The target was subunit F of a V-type sodium ATP synthase from Bacillota, or possibly one domain of it. The site on it combined one face of a helix with neighbouring strands and loops, and the binder was a nanobody of 119 residues.

Target sequence: MKSVIISADNVTNLGMRLAGITGFVAKNEAEMRRAFKAATIDDTLGVVIITEEVFNTIKDEVTKHKDKGKKPLVVTIPGRKGLEDKDFLMKYIKGSIGIKVD

Starting nanobody: QVKLQESGGGLVQPGESLTLSCAVSVRLSEFIKLGWYRQAPGKQREMVASILLDWLENYLDSVKGRFTVSRDNTKNTVKLQMNSLKPEDTAIYYCNAVLLSDDEVYDYWGQGTQVTVSS

In silico complex, binder last:
């Protein structure tokens, strides 16, 4: 079983990709819904990770899927709003992409 | 109209390689999933490889490391590179494309191309 992430920002997606989790960066609500629907019809996925921004945008569809109790399992993680600390954000970026920012 | 046309099948010896191509009549970005299925005589059609939304590739366990699926958005083609072919890979190979339109899912299939690996 594989896991994927759907996010609205490049930083979160890059961090997950460096951890071995493939992801999609959705630029608008339509892309979020399309990516989520695609993930729900793929039998190979066990877990779909979405950021809080994505969840809040497509909450109706995510809730409907969770109510069915079927795979994939949907896990919501904090997006970039927990990264308002500049030092934390720079550390996250450095750890995620392996580039020194001094 | 969505049309899929496979090519590149043939007869090969064990250990050889083939590249299958699937020409698609519309832009590949229209599809949420593209891939390859195969069906051997007397068996059910099985997924060989797929690409979900340009980002997630999946493979049948018995072909992992030997087969590679790819897409060329410029040429509107989906390819299956098949290396280290074995007699058990003998089958008709079908291109598949999955469209999402108005919350409905539509499957499109090519007519298939025969791959035969001599024993």
């Amino acid at each position: 079983m594989k896991s994927v992430i759907i996010s609205a920002d490049n930083v979160t997606n890059l961090g997950m990709r460096l951890a071995g989790i493939t992801g999609f960066v959705a630029k608008n609500e339509a892309e979020m819904r399309r990516a989520f629907k695609a993930a729900t019809i793929d039998d190979t996925l066990g877990v779909v990770i979405i950021t809080e921004e994505v969840f809040n945008t497509i909450k109706d569809e995510v809730t409907k899927h969770k109510d069915k109790g079927k795979k994939p399992l949907v896990v919501t993680i904090p997006g970039r709003k927990g990264l308002e600390d500049k030092d934390f954000l720079m550390k996250y970026i450095k750890g995620s992409i392996g580039i020194k920012v001094d | 109209q969505v049309k899929l046309q496979e090519s590149g099948g043939g007869l090969v010896q064990p250990g050889e390689s083939l590249t299958l191509s699937c020409a698609v009549s519309v832009r590949l970005s229209e599809f949420i999933k593209l891939g390859w299925y195969r069906q051997a005589p007397g068996k059910q059609r099985e997924m060989v490889a797929s690409i979900l939304l340009d980002w997630l590739e999946n493979y049948l366990d018995s072909v992992k490391g030997r087969f590679t699926v790819s897409r060329d958005n410029t040429k509107n083609t989906v390819k299956l590179q098949m290396n280290s072919l074995k007699p058990e890979d003998t089958a008709i190979y079908y291109c598949n494309a999955v469209l999402l339109s108005d919350d409905e899912v539509y499957d499109y299939w090519g007519q298939g191309t025969q791959v035969t690996v001599s024993s």

Residues are numbered sequentially along each chain, not by an antibody scheme. Every structure and outcome here was computed, and none was tested in the laboratory.

At the start, the nanobody's CDR1 and CDR3 loops met the target helix around Arg34, Lys37 and Ile41. CDR2 reached from that helix to strand residues such as Lys2 and Phe24 and to the loop holding Asp42 and Thr44. Each round made one edit to the best design so far, called the incumbent.

Round 1 tried L56W in CDR2, where the leucine lay against the target's Lys2 and Leu45. The predicted consequence was greatly weakened binding. The variant could not be placed reliably on the target, so there were no new contacts to interpret. Tryptophan's double ring was probably too bulky for the space the leucine had filled.

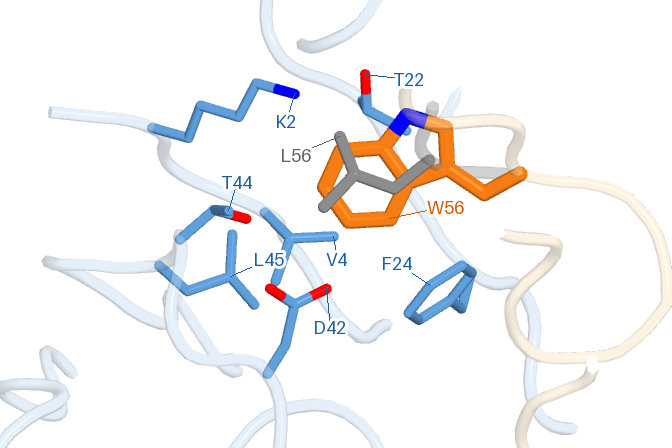
L56W, with the old side chain in gray, the new one in orange and target residues, including Lys2, Thr22 and Leu45, in blue. Only one of the repeated predictions is pictured each time, with dashes for its possible hydrogen bonds; the text counts only contacts that most of the models share.

Round 2 made L100E in CDR3, replacing a leucine that rested on the target's Lys37. For predicted binding, the edit was inconsequential, and the incumbent stayed. Glu100 formed a salt bridge with Lys37, while the binder's Asp103 paired with target Lys64 and its Leu56 reached target Thr22. Exposed charges give up favorable contact with water when they pair, which may have cancelled the benefit.

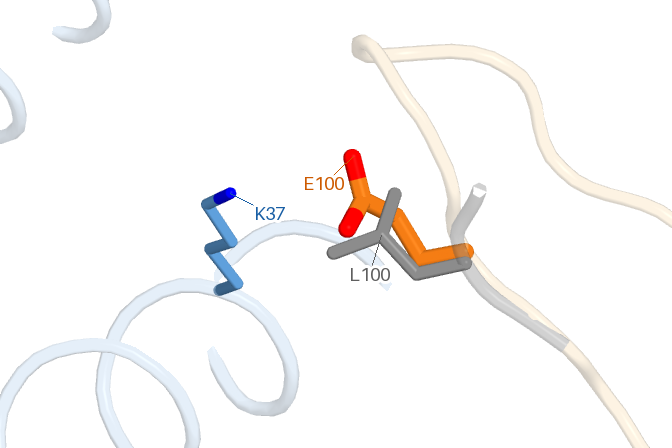
L100E beside target Lys37, with the old binder laid onto the new pose.

Round 3 tested L52W, at a CDR2 leucine that touched the target's Ala38 and Asp42. The edit sharply weakened modelled binding, and no trustworthy arrangement of the complex emerged. An alanine lets a partner come close to the helix backbone, so there was probably little room for a larger side chain.

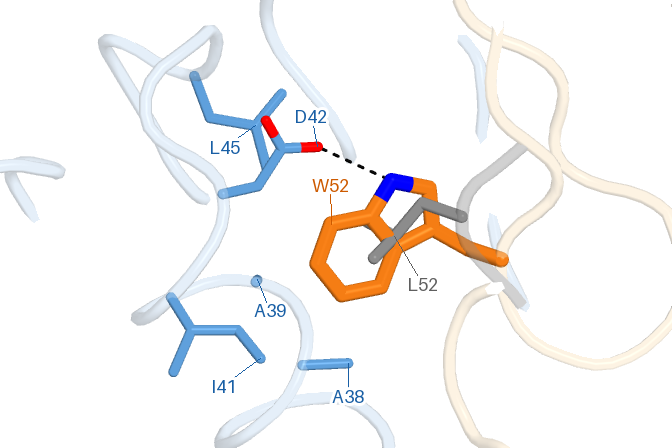
L52W with target Ala38, Ala39, Ile41, Asp42 and Leu45.

Round 4 brought N58D to CDR2, where the asparagine hydrogen-bonded to the target's Lys2 and Thr44. Introduced into the incumbent, it produced a large loss in predicted binding and left the nanobody's placement uncertain. Aspartate has nearly the shape of asparagine, but its side chain is negative and cannot donate a hydrogen bond. Either difference could have mattered beside the target's Thr44 and acidic Asp42.

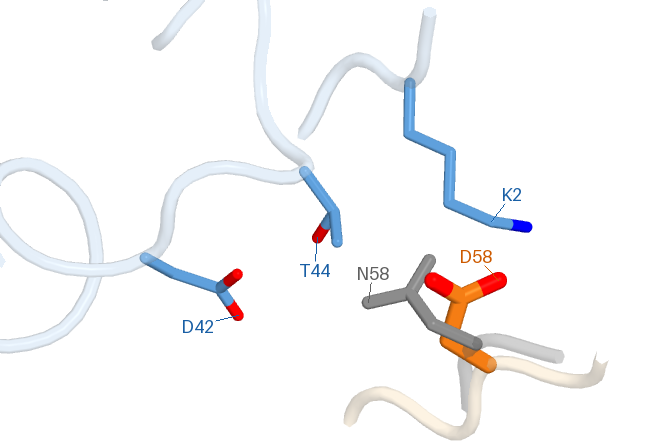
N58D with target Lys2, Asp42 and Thr44.

Round 5 tried L53W, changing a CDR2 leucine that sat over Ala35 and Ala38 of the target helix. The computed result was much weaker binding, with no dependable bound structure. The alanines offered a shallow nonpolar surface, and a tryptophan there may have held the rest of the loop away from the target.

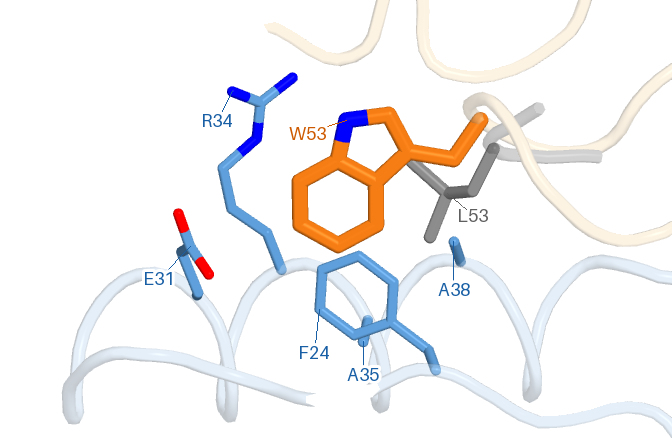
L53W with target Phe24, Arg34, Ala35 and Ala38.

Round 6 moved to CDR1 with F31H, at a phenylalanine that only grazed the target's Arg34. For modelled binding, the edit made little difference, and it was not kept. His31 made a backbone hydrogen bond to Arg34 and the binder's Leu53 also reached that arginine, but the binder's Glu30 lost its own backbone bond to it. This looked like an even exchange.

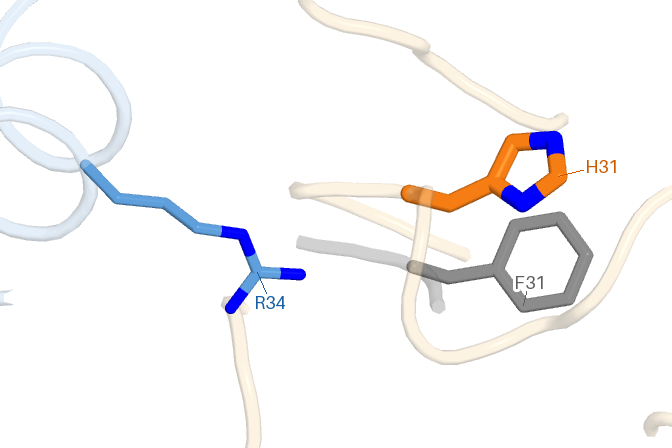
F31H beside target Arg34.

Round 7 made W55Y in CDR2, where the tryptophan spread across the target's Val4, Thr22, Gly23, Phe24 and Ala35. The edit left predicted binding about unchanged, so the incumbent stood. Tyr55 covered only Gly23 and Phe24, and the binder's Glu30 lost its backbone bond to target Arg34. However, the binder's Leu52 and Leu56 both gained contact with Phe24, and Leu56 with Thr22, so these neighbours may have compensated for the smaller ring.

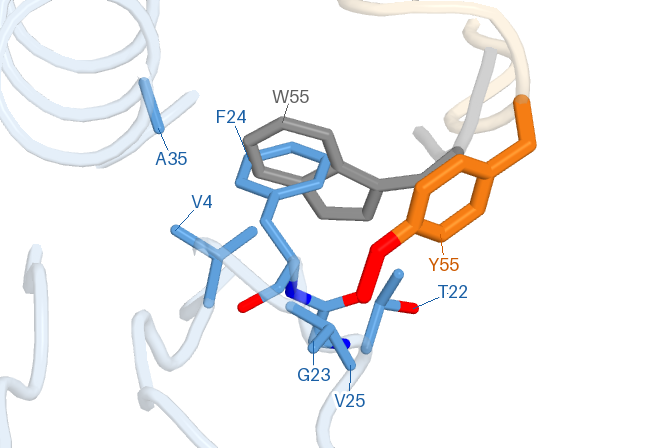
W55Y with target Val4, Thr22, Gly23, Phe24 and Ala35.

Round 8 returned with L53Y to the leucine over the target's Ala35 and Ala38. Placed in the incumbent, tyrosine produced a steep loss in computed binding, and the complex could not be modelled with confidence. As tryptophan had done the same, the likeliest reading was that this spot could not accommodate a large, rigid ring.

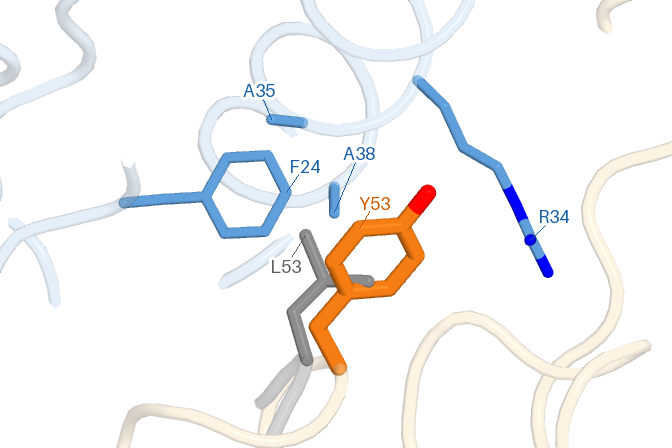
L53Y with target Phe24, Arg34, Ala35 and Ala38.

Round 9 tested W55K, exchanging the tryptophan that covered the target's Val4, Thr22 through Phe24, and Ala35 for a flexible, positive side chain. The predicted consequence was greatly strengthened binding, and the variant became the incumbent. Lys55 lay along Thr22 and Phe24 and hydrogen-bonded to the backbone of Gly23. The binder's Leu53, Leu56 and Asn58 gained packing against target Phe24, Thr22 and Lys2 respectively, although its Glu30 lost the bond to Arg34. Lysine has a nonpolar stem and a polar tip, which probably let it cover the surface while satisfying an exposed backbone carbonyl.

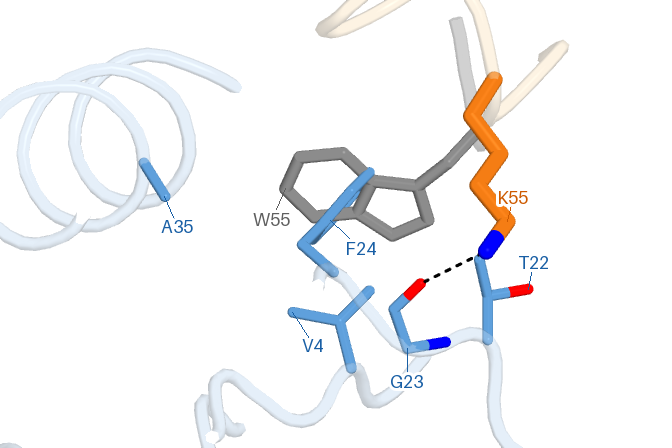
W55K with target Val4, Thr22, Gly23, Phe24 and Ala35.

Round 10 added L100D to this design, in which the CDR3 leucine touched the target's Arg34 and Lys37. For predicted binding, the edit was very harmful. Asp100 formed a salt bridge with Lys37 but no longer reached Arg34. Some packing appeared elsewhere, yet the binder's Lys55 lost its hold on target Thr22 and Gly23, and its Asn58 lost the hydrogen bond to Thr44. The short aspartate may have pulled the nanobody out of position, whereas the longer glutamate had been tolerated, albeit in the earlier design.

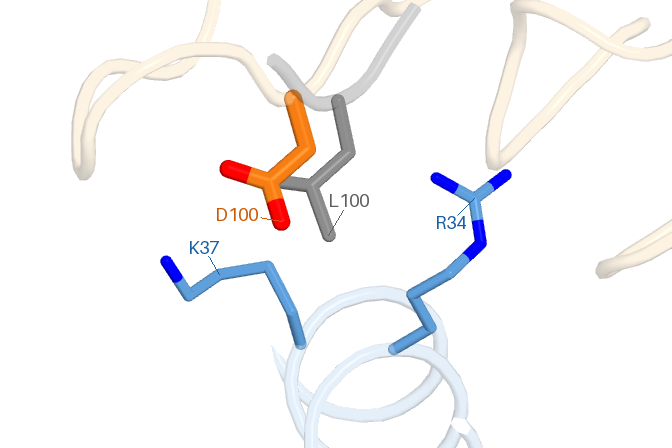
L100D with target Arg34 and Lys37.

Round 11 tried N58S, at the asparagine that now both packed against and hydrogen-bonded to the target's Lys2 and Thr44. The edit strengthened modelled binding, making W55K+N58S the incumbent. Ser58 kept the hydrogen bonds and the packing against Thr44, and the binder's Lys33 in CDR1 gained a salt bridge with target Asp42. A smaller neutral side chain may have done the same polar job while allowing that neighbouring pair to close.

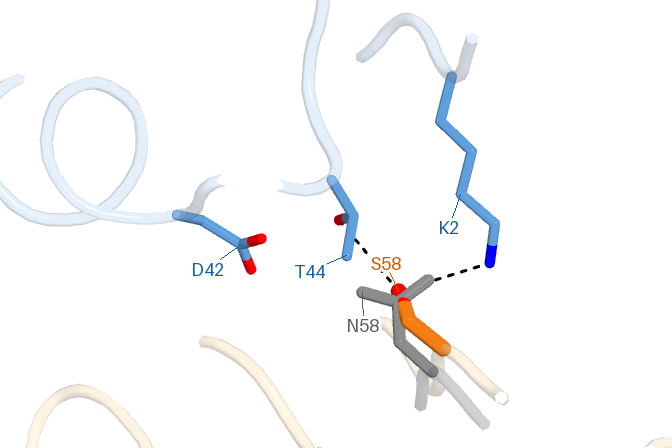
N58S with target Lys2, Asp42 and Thr44.

Round 12 made S58D, replacing the serine bonded to the target's Lys2 and Thr44. In the incumbent, this produced a large drop in expected binding. Asp58 formed a salt bridge with Lys2 but lost contact with Thr44. Together with round 4, this suggested that the position needed a neutral group able to donate a hydrogen bond, and that a charge pair was no substitute.

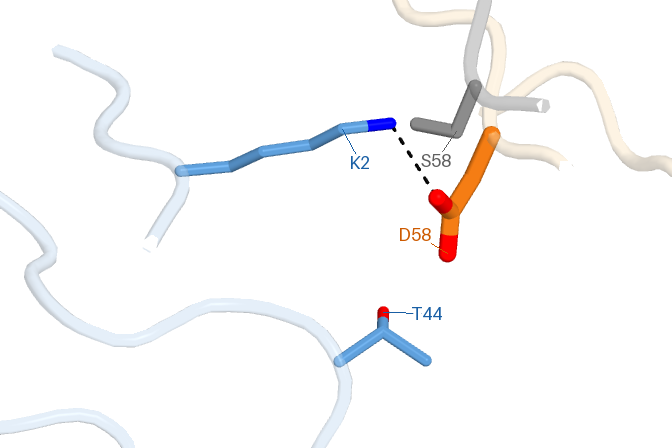
S58D with target Lys2 and Thr44.

Round 13 tested F31L, again at the CDR1 phenylalanine that brushed the target's Arg34. The computed result was preserved binding, and the incumbent remained. Leu31 made a backbone hydrogen bond to Arg34, and the binder's Val105 gained contact with target Ile41. With phenylalanine, histidine and leucine faring alike, this side chain seemed to contribute little.

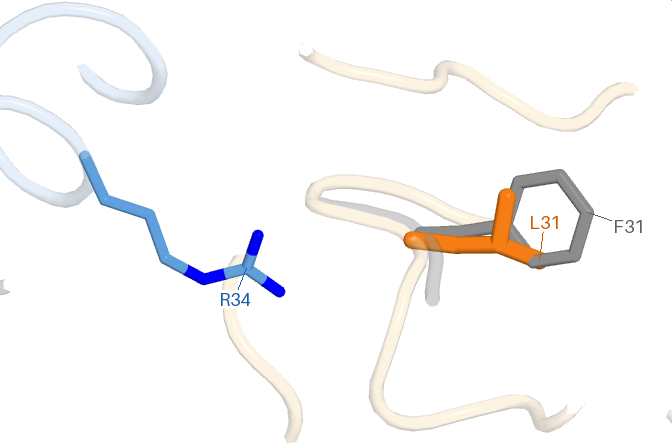
F31L beside target Arg34.

Round 14 tried K55N, at the lysine that lay along the target's Thr22 and Phe24 and bonded to the Gly23 backbone. For predicted binding, the edit was harmful. Asn55 kept the hydrogen bond and the Phe24 contact but did not reach Thr22. The aromatic residues had offered packing without that bond, and asparagine offered the bond with less packing, so lysine's advantage probably lay in combining them.

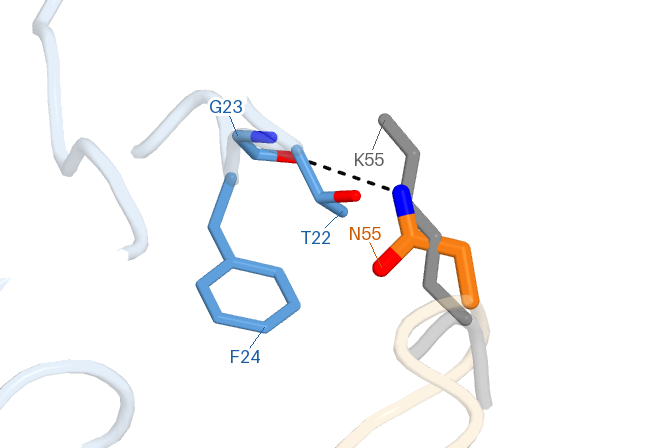
K55N with target Thr22, Gly23 and Phe24.

Round 15 made D103G in CDR3, removing an aspartate side chain that scarcely reached the target's Lys37. The edit left modelled binding essentially unchanged and was not carried forward. Gly103 was just as marginal to Lys37, which suggested that the position lay too far out for its charge to matter.

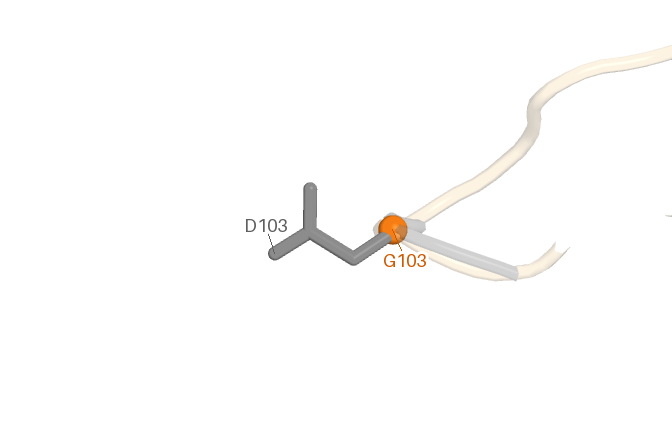
D103G, with no target residue close enough to be drawn.

Round 16 tested L52F, at the CDR2 leucine against the target's Ala38 and Asp42. Introduced into the incumbent, it produced a heavy loss in predicted binding, with no reliable placement on the target. Phenylalanine is hydrophobic like leucine, so, as with tryptophan here, size and shape were the likely problem.

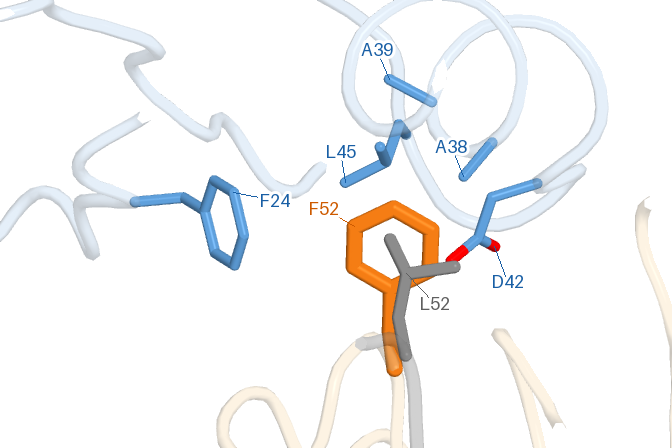
L52F with target Phe24, Ala38, Ala39, Asp42 and Leu45.

Round 17 tried L56N, at a CDR2 leucine that now rested on the target's Thr22. The predicted consequence was much weaker binding. Asn56 still touched Thr22 and added hydrogen bonds to it and to target Lys2, so the contacts did not explain the loss. One possibility was that those bonds failed to repay the cost of taking an amide out of water.

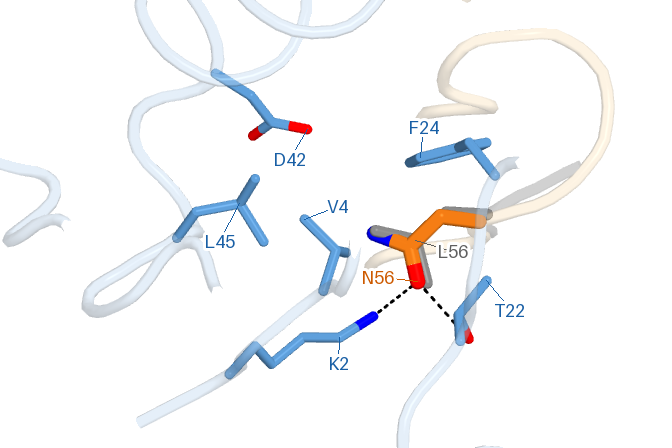
L56N with target Lys2, Val4, Thr22, Phe24 and Leu45.

The best design overall was W55K+N58S. It was predicted to bind far better than the starting nanobody, with moderate confidence in its modelled interface.

Final nanobody: QVKLQESGGGLVQPGESLTLSCAVSVRLSEFIKLGWYRQAPGKQREMVASILLDKLESYLDSVKGRFTVSRDNTKNTVKLQMNSLKPEDTAIYYCNAVLLSDDEVYDYWGQGTQVTVSS

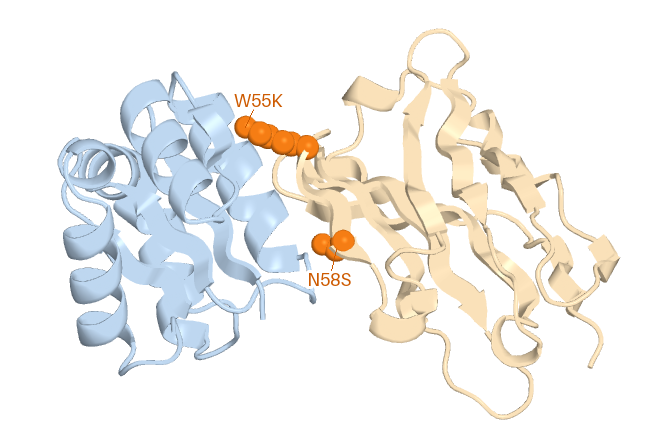
The whole final complex, with the target in pale blue, the binder in pale orange and the side chains of W55K+N58S as orange spheres.

Against this target, the predictions favored an interface carried mainly by CDR2. They preferred leucine at binder positions 52 and 53, over the alanines of the target helix, and at 56, beside target Thr22. Position 55 did best with lysine, a long, slender hydrogen-bond donor that lay along target Thr22 and Phe24 and reached the Gly23 backbone. Position 58 did best with a small, neutral serine bonding to target Lys2 and Thr44. Around this core, the binder's Ile32, Leu100 and Val105 covered the helix and its Lys33 paired with target Asp42, while positions 31 and 103 were indifferent to the edits tried.

The predictions argued against aromatic rings at binder positions 52 and 53, tryptophan or asparagine at 56, shortening Lys55 to asparagine, and aspartate at 58 or 100. Acidic side chains placed opposite the target's lysines never improved computed binding, even when the salt bridge formed.